Our target is a DNA-binding protein from a Mycobacterium species, or possibly one domain of it.

Its sequence is: MQKALAPEISTWPEENPQLIGSKCASCSAVVFPRQDRCPHCSAGGMSEVKLPRKGTLVAWTTQGFAPGAPYIGPAGKDFVPFGVGLVQLDDVVRVEARLTESDPEKLKWGMDVELTMIPFATDAEGNEIITFAFQPA

We start from a 91-residue minibinder: RRVDIYVLDEDRRIVYREEDLDLDDLVASPITIDVPGLREFWLLIIVEDDDDVQVFRQKIFTDGEDYTITVYLDEDGDEISGSISFEFPFN

This is the structural model for those sequences.
Amino acid sequence: MQKALAPEISTWPEENPQLIGSKCASCSAVVFPRQDRCPHCSAGGMSEVKLPRKGTLVAWTTQGFAPGAPYIGPAGKDFVPFGVGLVQLDDVVRVEARLTESDPEKLKWGMDVELTMIPFATDAEGNEIITFAFQPA
Amino acid sequence: RRVDIYVLDEDRRIVYREEDLDLDDLVASPITIDVPGLREFWLLIIVEDDDDVQVFRQKIFTDGEDYTITVYLDEDGDEISGSISFEFPFN
Repeated sequence: MQKALAPEISTWPEENPQLIGSKCASCSAVVFPRQDRCPHCSAGGMSEVKLPRKGTLVAWTTQGFAPGAPYIGPAGKDFVPFGVGLVQLDDVVRVEARLTESDPEKLKWGMDVELTMIPFATDAEGNEIITFAFQPA
Repeated sequence: RRVDIYVLDEDRRIVYREEDLDLDDLVASPITIDVPGLREFWLLIIVEDDDDVQVFRQKIFTDGEDYTITVYLDEDGDEISGSISFEFPFN
């Protein structure tokens, strides 16, 4: 069975999943994930908004050692590095996410990326845990 | 366990240094680091336990803007794990 790592942050398993953020009624700032107060102006009028699926890569790194919880998988010498990036979604918001591409020579500033859902782990009950990521577009 | 954290620029100059941190404190409360205007930099984390030294290196690429990164460390048995997240200022 597939389960979302964080079911409150996206519309998955709906078709063409979208991340869910908040938009401030006072200053129009958009943030991810959802929150009740605007981090820009401290106002409380936040509304839910579905975020664009496409964006551009602004910053990135390759995770070279196993992260802490909730990561489940190989560690130490068996760890397989993966990409992590900061993605600008249109002109709306920046989102940090795993990248499906981890090769530094294939990643470039400003490259087009698109939201996708990937396997993250298998839990103790055998369920496949799904998380969001960005793939080269 | 004792932790040293460095950020190095492209010329391997130290632009951030925090030494002699307690791993237990860092697991409880992640550290934040301001990195101004670097397109490429290294995060270096050194964990010492008596005679054992583990070195974690991670190269970060950006668009050259100012960033705050948060370094998360965790301990699972004998394994040290960690990750970073990007934060950027906006108004």

The site is a set of strands and their flanking loops. The binder pairs its backbone with the target around W60 and T61, covers hydrophobic A59 and L86, and meets charged R94 and E96. All the structures and binding changes we will discuss are computed, and none is measured in the lab. Each variant is built on the best design so far, which we call the parent sequence.

## Variant 1

We begin with four binder swaps: R39→Y, E40→H, K59→Q and F88→L. R39 and E40 have no steady contacts, K59's backbone hydrogen-bonds to target T61, and F88 rests on target L86 and R94. Predicted binding is reduced. The variant cannot be placed reliably, so we cannot single out a cause.

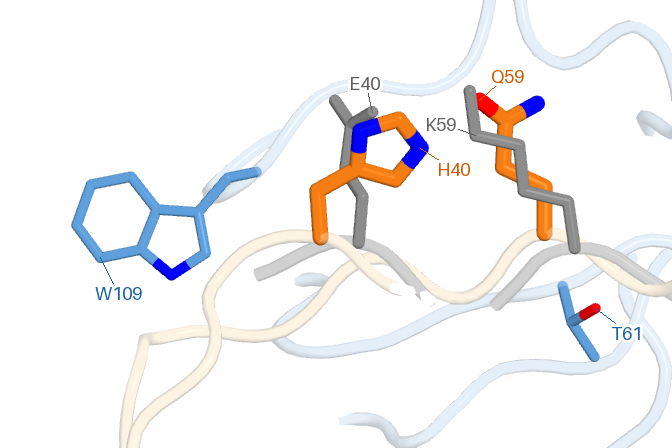
K59→Q and E40→H with target T61 and W109; old side chains are gray, new ones orange and target residues blue. Throughout, dashed lines are the polar contacts of just the one model drawn; the text follows the consensus of the predictions, so the two can differ.

## Variant 2

Next come F61→I and I84→R. F61 lies against target W60 and pairs with its backbone, while I84 only grazes the target. Computed binding goes down, and the binder's placement becomes uncertain. Losing the ring beside W60 may contribute.

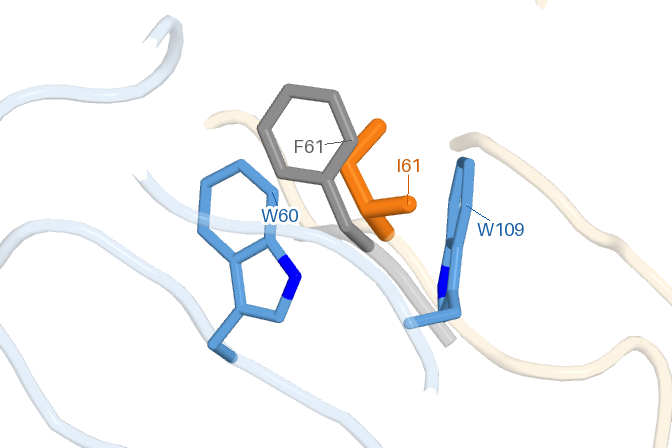
F61→I, laid onto the parent's pose, with target W60 and W109.

## Variant 3

Now take Q58→R and F61→R. Q58 hydrogen-bonds to target T61 and touches T62, and F61 sits on target W60. Predicted affinity decreases, again without a dependable pose. Two long, charged side chains may fit this strand poorly.

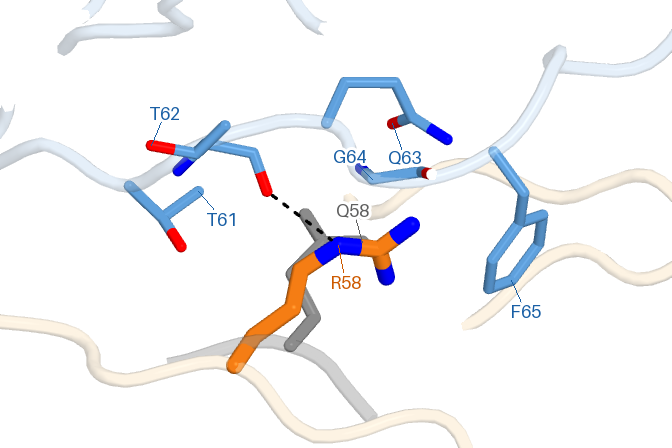
Q58→R with target T61, T62 and F65.

## Variant 4

Here F61→Y changes the ring on target W60, and N91→Y replaces a terminal residue with no stable contact. Predicted affinity increases, and both swaps enter the parent sequence.

Y61 keeps the W60 contacts and reaches target P104. Y91 settles on target P67, F82, V84, E96 and R98, although binder F88 leaves its patch. Either tyrosine could help by covering more surface.

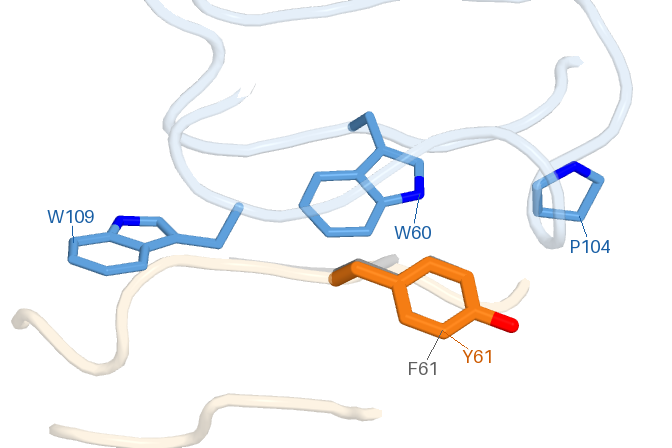
F61→Y with target W60, P104 and W109.

## Variant 5

R57→K alters a residue with no steady partner, and Y91→L replaces the tyrosine lying around target V84 and E96. Predicted binding is improved, so we keep both.

K57 still makes no lasting contact, but L91 moves to target Q88, V92, V93 and R94, and binder F88 returns to target L86 and R94. A better-seated tail is a plausible explanation, though neither swap is tested alone.

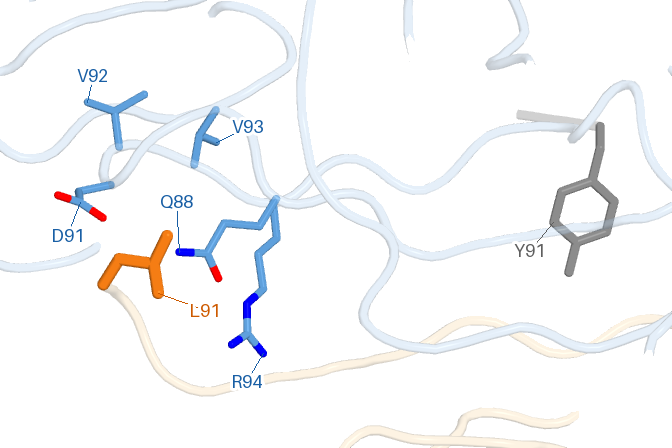
Y91→L, with the old binder laid onto the new pose, near target Q88, V92, V93 and R94.

## Variant 6

Consider F56→Q with D63→F. F56 touches target F65, while D63 pairs with the backbone of target V58 and forms a salt bridge with R94. The combination is predicted to diminish binding.

Q56 still meets F65, and F63 lies on target A59, W60 and W109. That packing may not repay the aspartate's lost bonds, even with binder E65 now bridging to R94.

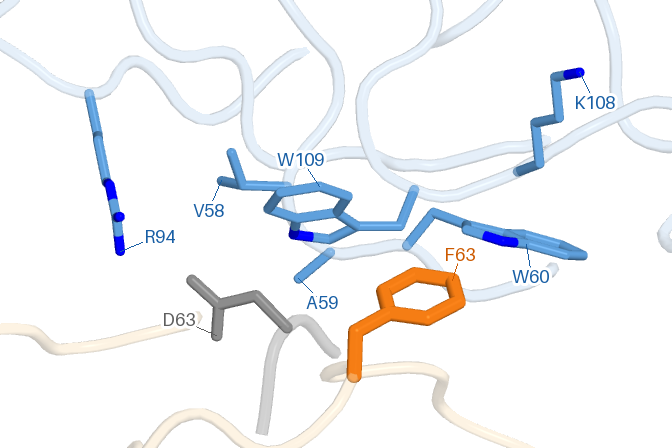
D63→F with target V58, A59, W60, R94 and W109.

## Variant 7

S85→G removes a side chain that hydrogen-bonds to target E96. Computed binding goes down. Glycine hardly reaches E96, so the lost bond is a likely cause, perhaps along with a floppier strand.

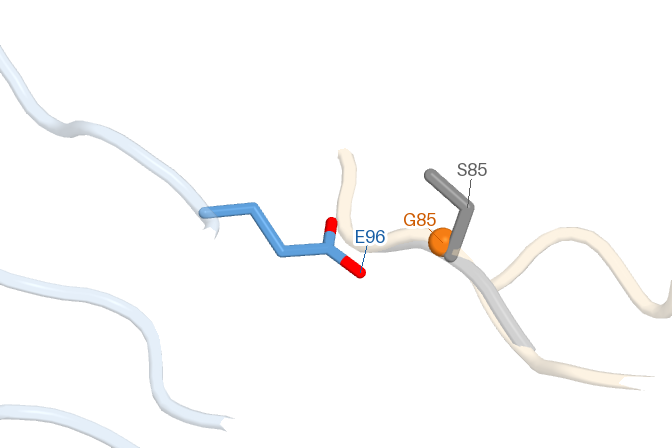
S85→G with target E96.

## Variant 8

S81→R lengthens a residue resting on target P67. This swap is predicted to boost binding, and it carries forward. Arginine spans target A66, P67 and G68, and binder E79 gains a hydrogen bond to the backbone of target G76. The longer side chain probably holds this loop better.

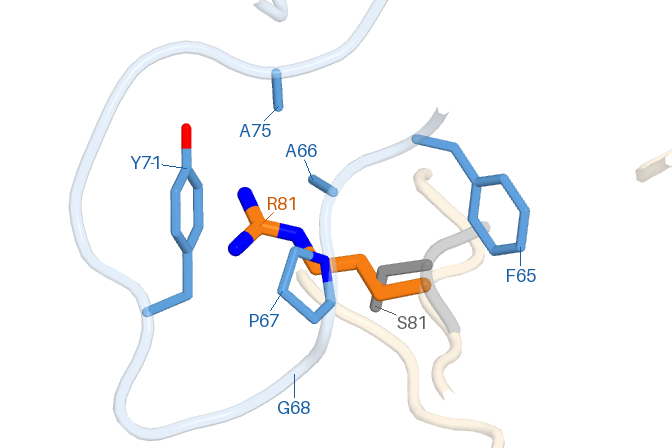
S81→R with target A66, P67 and G68.

## Variant 9

Now we try Y67→L and R81→H. Y67 touches target L86 and hydrogen-bonds to R94, and R81 lies along target A66 to G68. Predicted affinity decreases.

H81 keeps the loop contacts and bonds to the backbone of target P67. However, L67 has no steady contact, and binder D63 loses its salt bridge, so a weaker hold around R94 is the likelier problem.

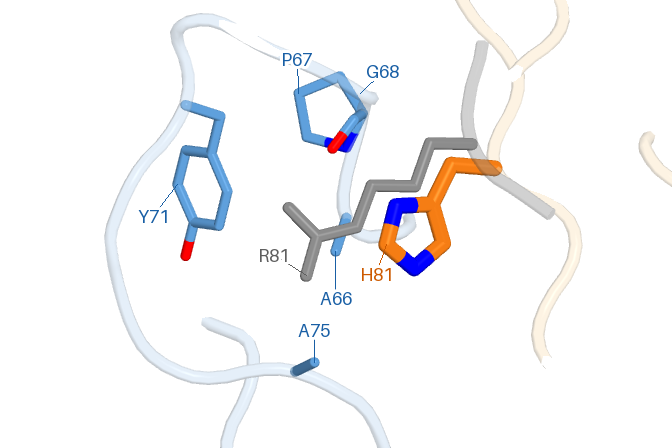
R81→H with target A66, P67 and G68.

## Variant 10

K59→S and D63→S replace residues whose backbones bond to target T61 and V58, with D63 also bridging to target R94. Predicted binding is reduced. Both backbone bonds survive while the salt bridge disappears, which suggests that the charge matters.

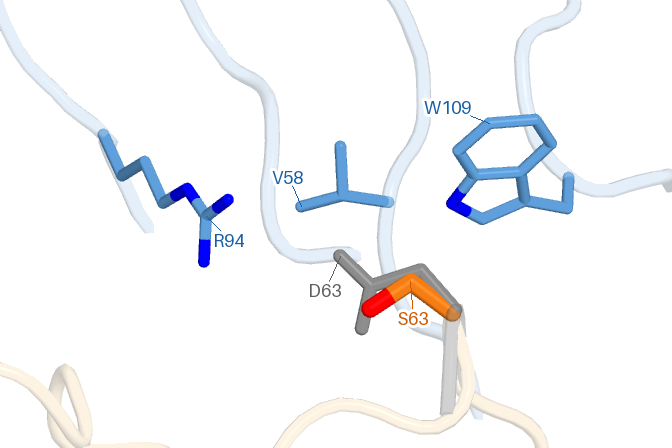
D63→S with target V58, R94 and W109.

## Variant 11

Next are G82→A and S85→H. G82's backbone bonds to target Q63 and A66, and S85 bonds to target E96. Computed binding goes up, giving a new parent sequence.

A82 keeps the Q63 bond and trades the A66 bond for contact with target F65. H85 both bonds to E96 and leans against it. The added packing may outweigh the losses, which include binder F88's contacts.

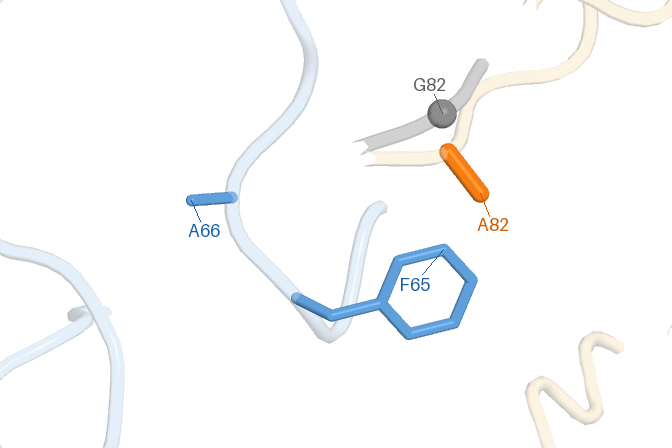
G82→A with target F65 and A66.

## Variant 12

S83→W enlarges a residue on target P67, and F88→Y changes the now disengaged ring. Predicted binding is essentially unchanged, so the parent sequence stays.

W83 covers target P67 and G68, and Y88 reaches target L86 and R94. Binder Q58 and A82 lose touch with target F65, however, so gains and losses may cancel.

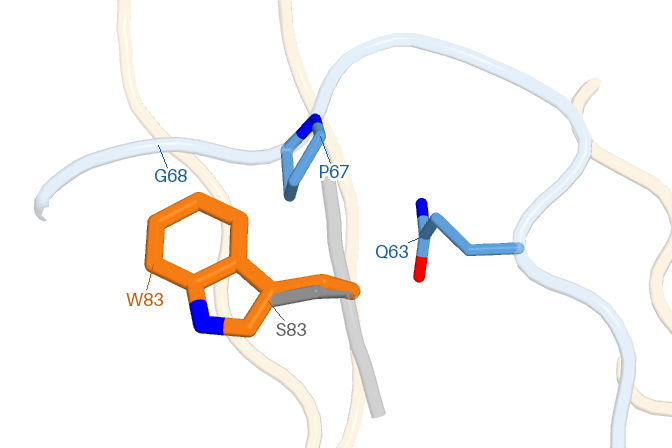
S83→W with target Q63, P67 and G68.

## Variant 13

We repeat S83→W and F88→Y, adding D63→E and Y67→F. D63 contacts target V58, R94 and W109, and Y67 contacts target L86 and R94. Predicted affinity increases, and all four carry forward.

E63 loses the V58 backbone bond but retains the salt bridge and W109 contact. F67 lies on target A59 and L86, giving up its hydrogen bond to R94, while Y88 gains one to that arginine's backbone. Binder F86 also packs more widely. Since the repeated pair is neutral alone, the gain appears to need at least one of the added swaps.

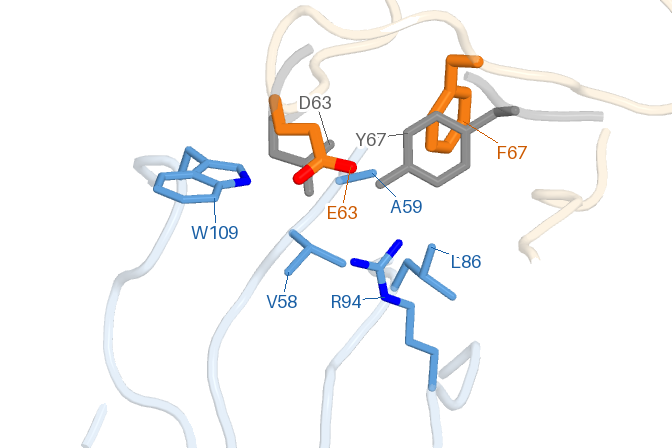
D63→E and Y67→F with target A59, L86, R94 and W109.

## Variant 14

F56→V shrinks the residue on target F65, and I84→L reshapes one that just brushes target T61 and E96. Predicted binding is reduced. Both new residues keep the same partners, so their contacts explain little, though valine may cover F65 less well.

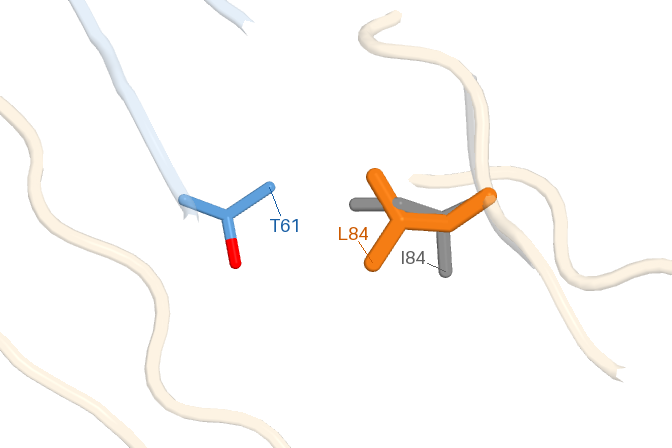
I84→L with target T61.

## Variant 15

Here we combine F56→W, Y61→V, R81→L and F86→V. On the target, the first three meet F65, the W60 region and the P67 loop, respectively. F86 nestles among target A59, W60, T61, V84, G85, L86 and E96.

Computed binding goes down sharply, and no trustworthy pose emerges. Removing two well-packed rings is a likely cause, but the four effects cannot be separated.

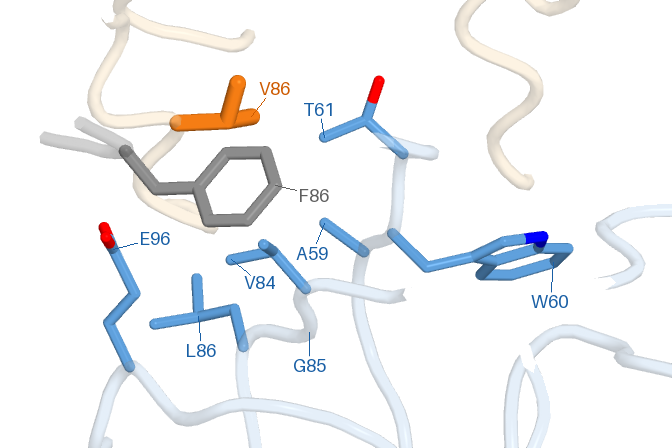
F86→V, laid onto the parent's pose, with target A59, W60, V84, L86 and E96.

## Variant 16

Now take A82→M and F90→S. A82's backbone bonds to target Q63, and F90 covers target V31, P39 and H40. Predicted affinity holds about level, and neither swap is kept. M82 adds contact with target F65 while S90 retains only H40, possibly an even trade.

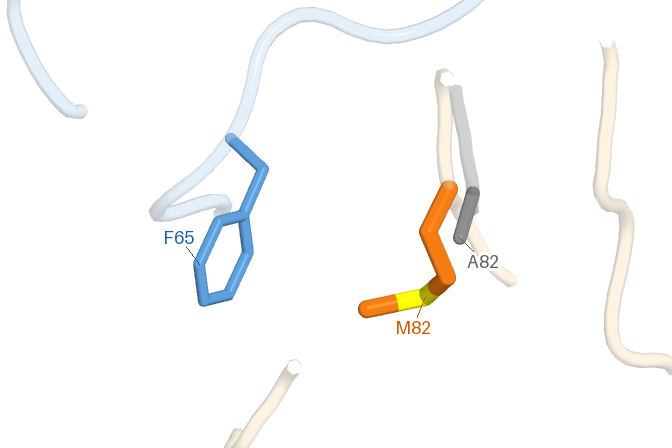
A82→M with target F65.

## Variant 17

F56→P replaces the ring on target F65, and I60→V trims a residue that skims target W60 and T61. The pair is predicted to diminish binding. Their partners stay the same, but binder R81 loses part of its loop contact. Proline, which lacks a backbone NH, may disturb the strand.

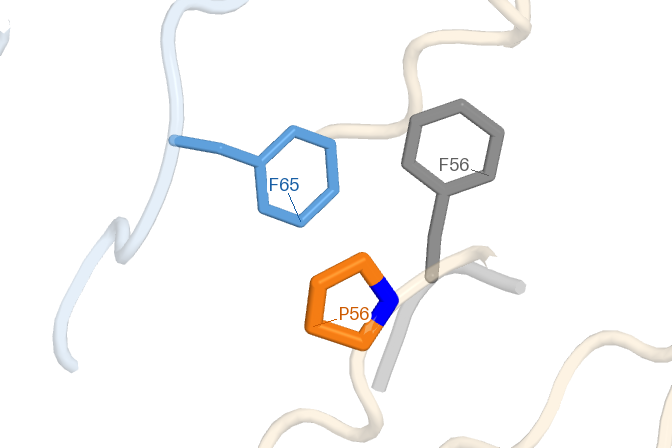
F56→P with target F65.

## What this target wants

The best design is variant 13, with predicted binding far above that of the start and a confidently modelled interface.

Its sequence is: RRVDIYVLDEDRRIVYREEDLDLDDLVASPITIDVPGLREFWLLIIVEDDDDVQVFKQKIYTEGEDFTITVYLDEDGDEIRAWIHFEYPFL

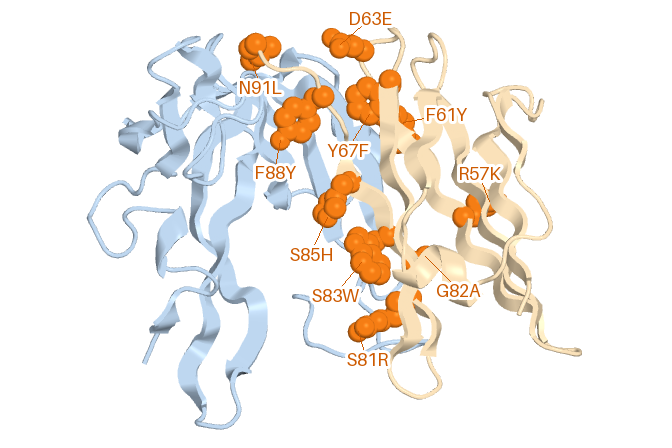
The final complex, with the target pale blue, the binder pale orange and side chains that differ from the start as orange spheres.

The predictions favor a binder strand that bonds to target W60 and T61 through positions 58, 59 and 61, surrounded by aromatic packing. That means F56 on target F65, Y61 on target W60, and F67, F86 and Y88 around target L86. They also favor an acid at 63 facing target R94, arginine at 81 along the target's P67 loop, a hydrogen-bonding side chain at 85 for target E96, and leucine at 91 near target V92.

What to avoid, judging mostly from combined swaps, is losing the rings at 56, 61, 67 or 86, neutralizing position 63, or putting glycine at 85.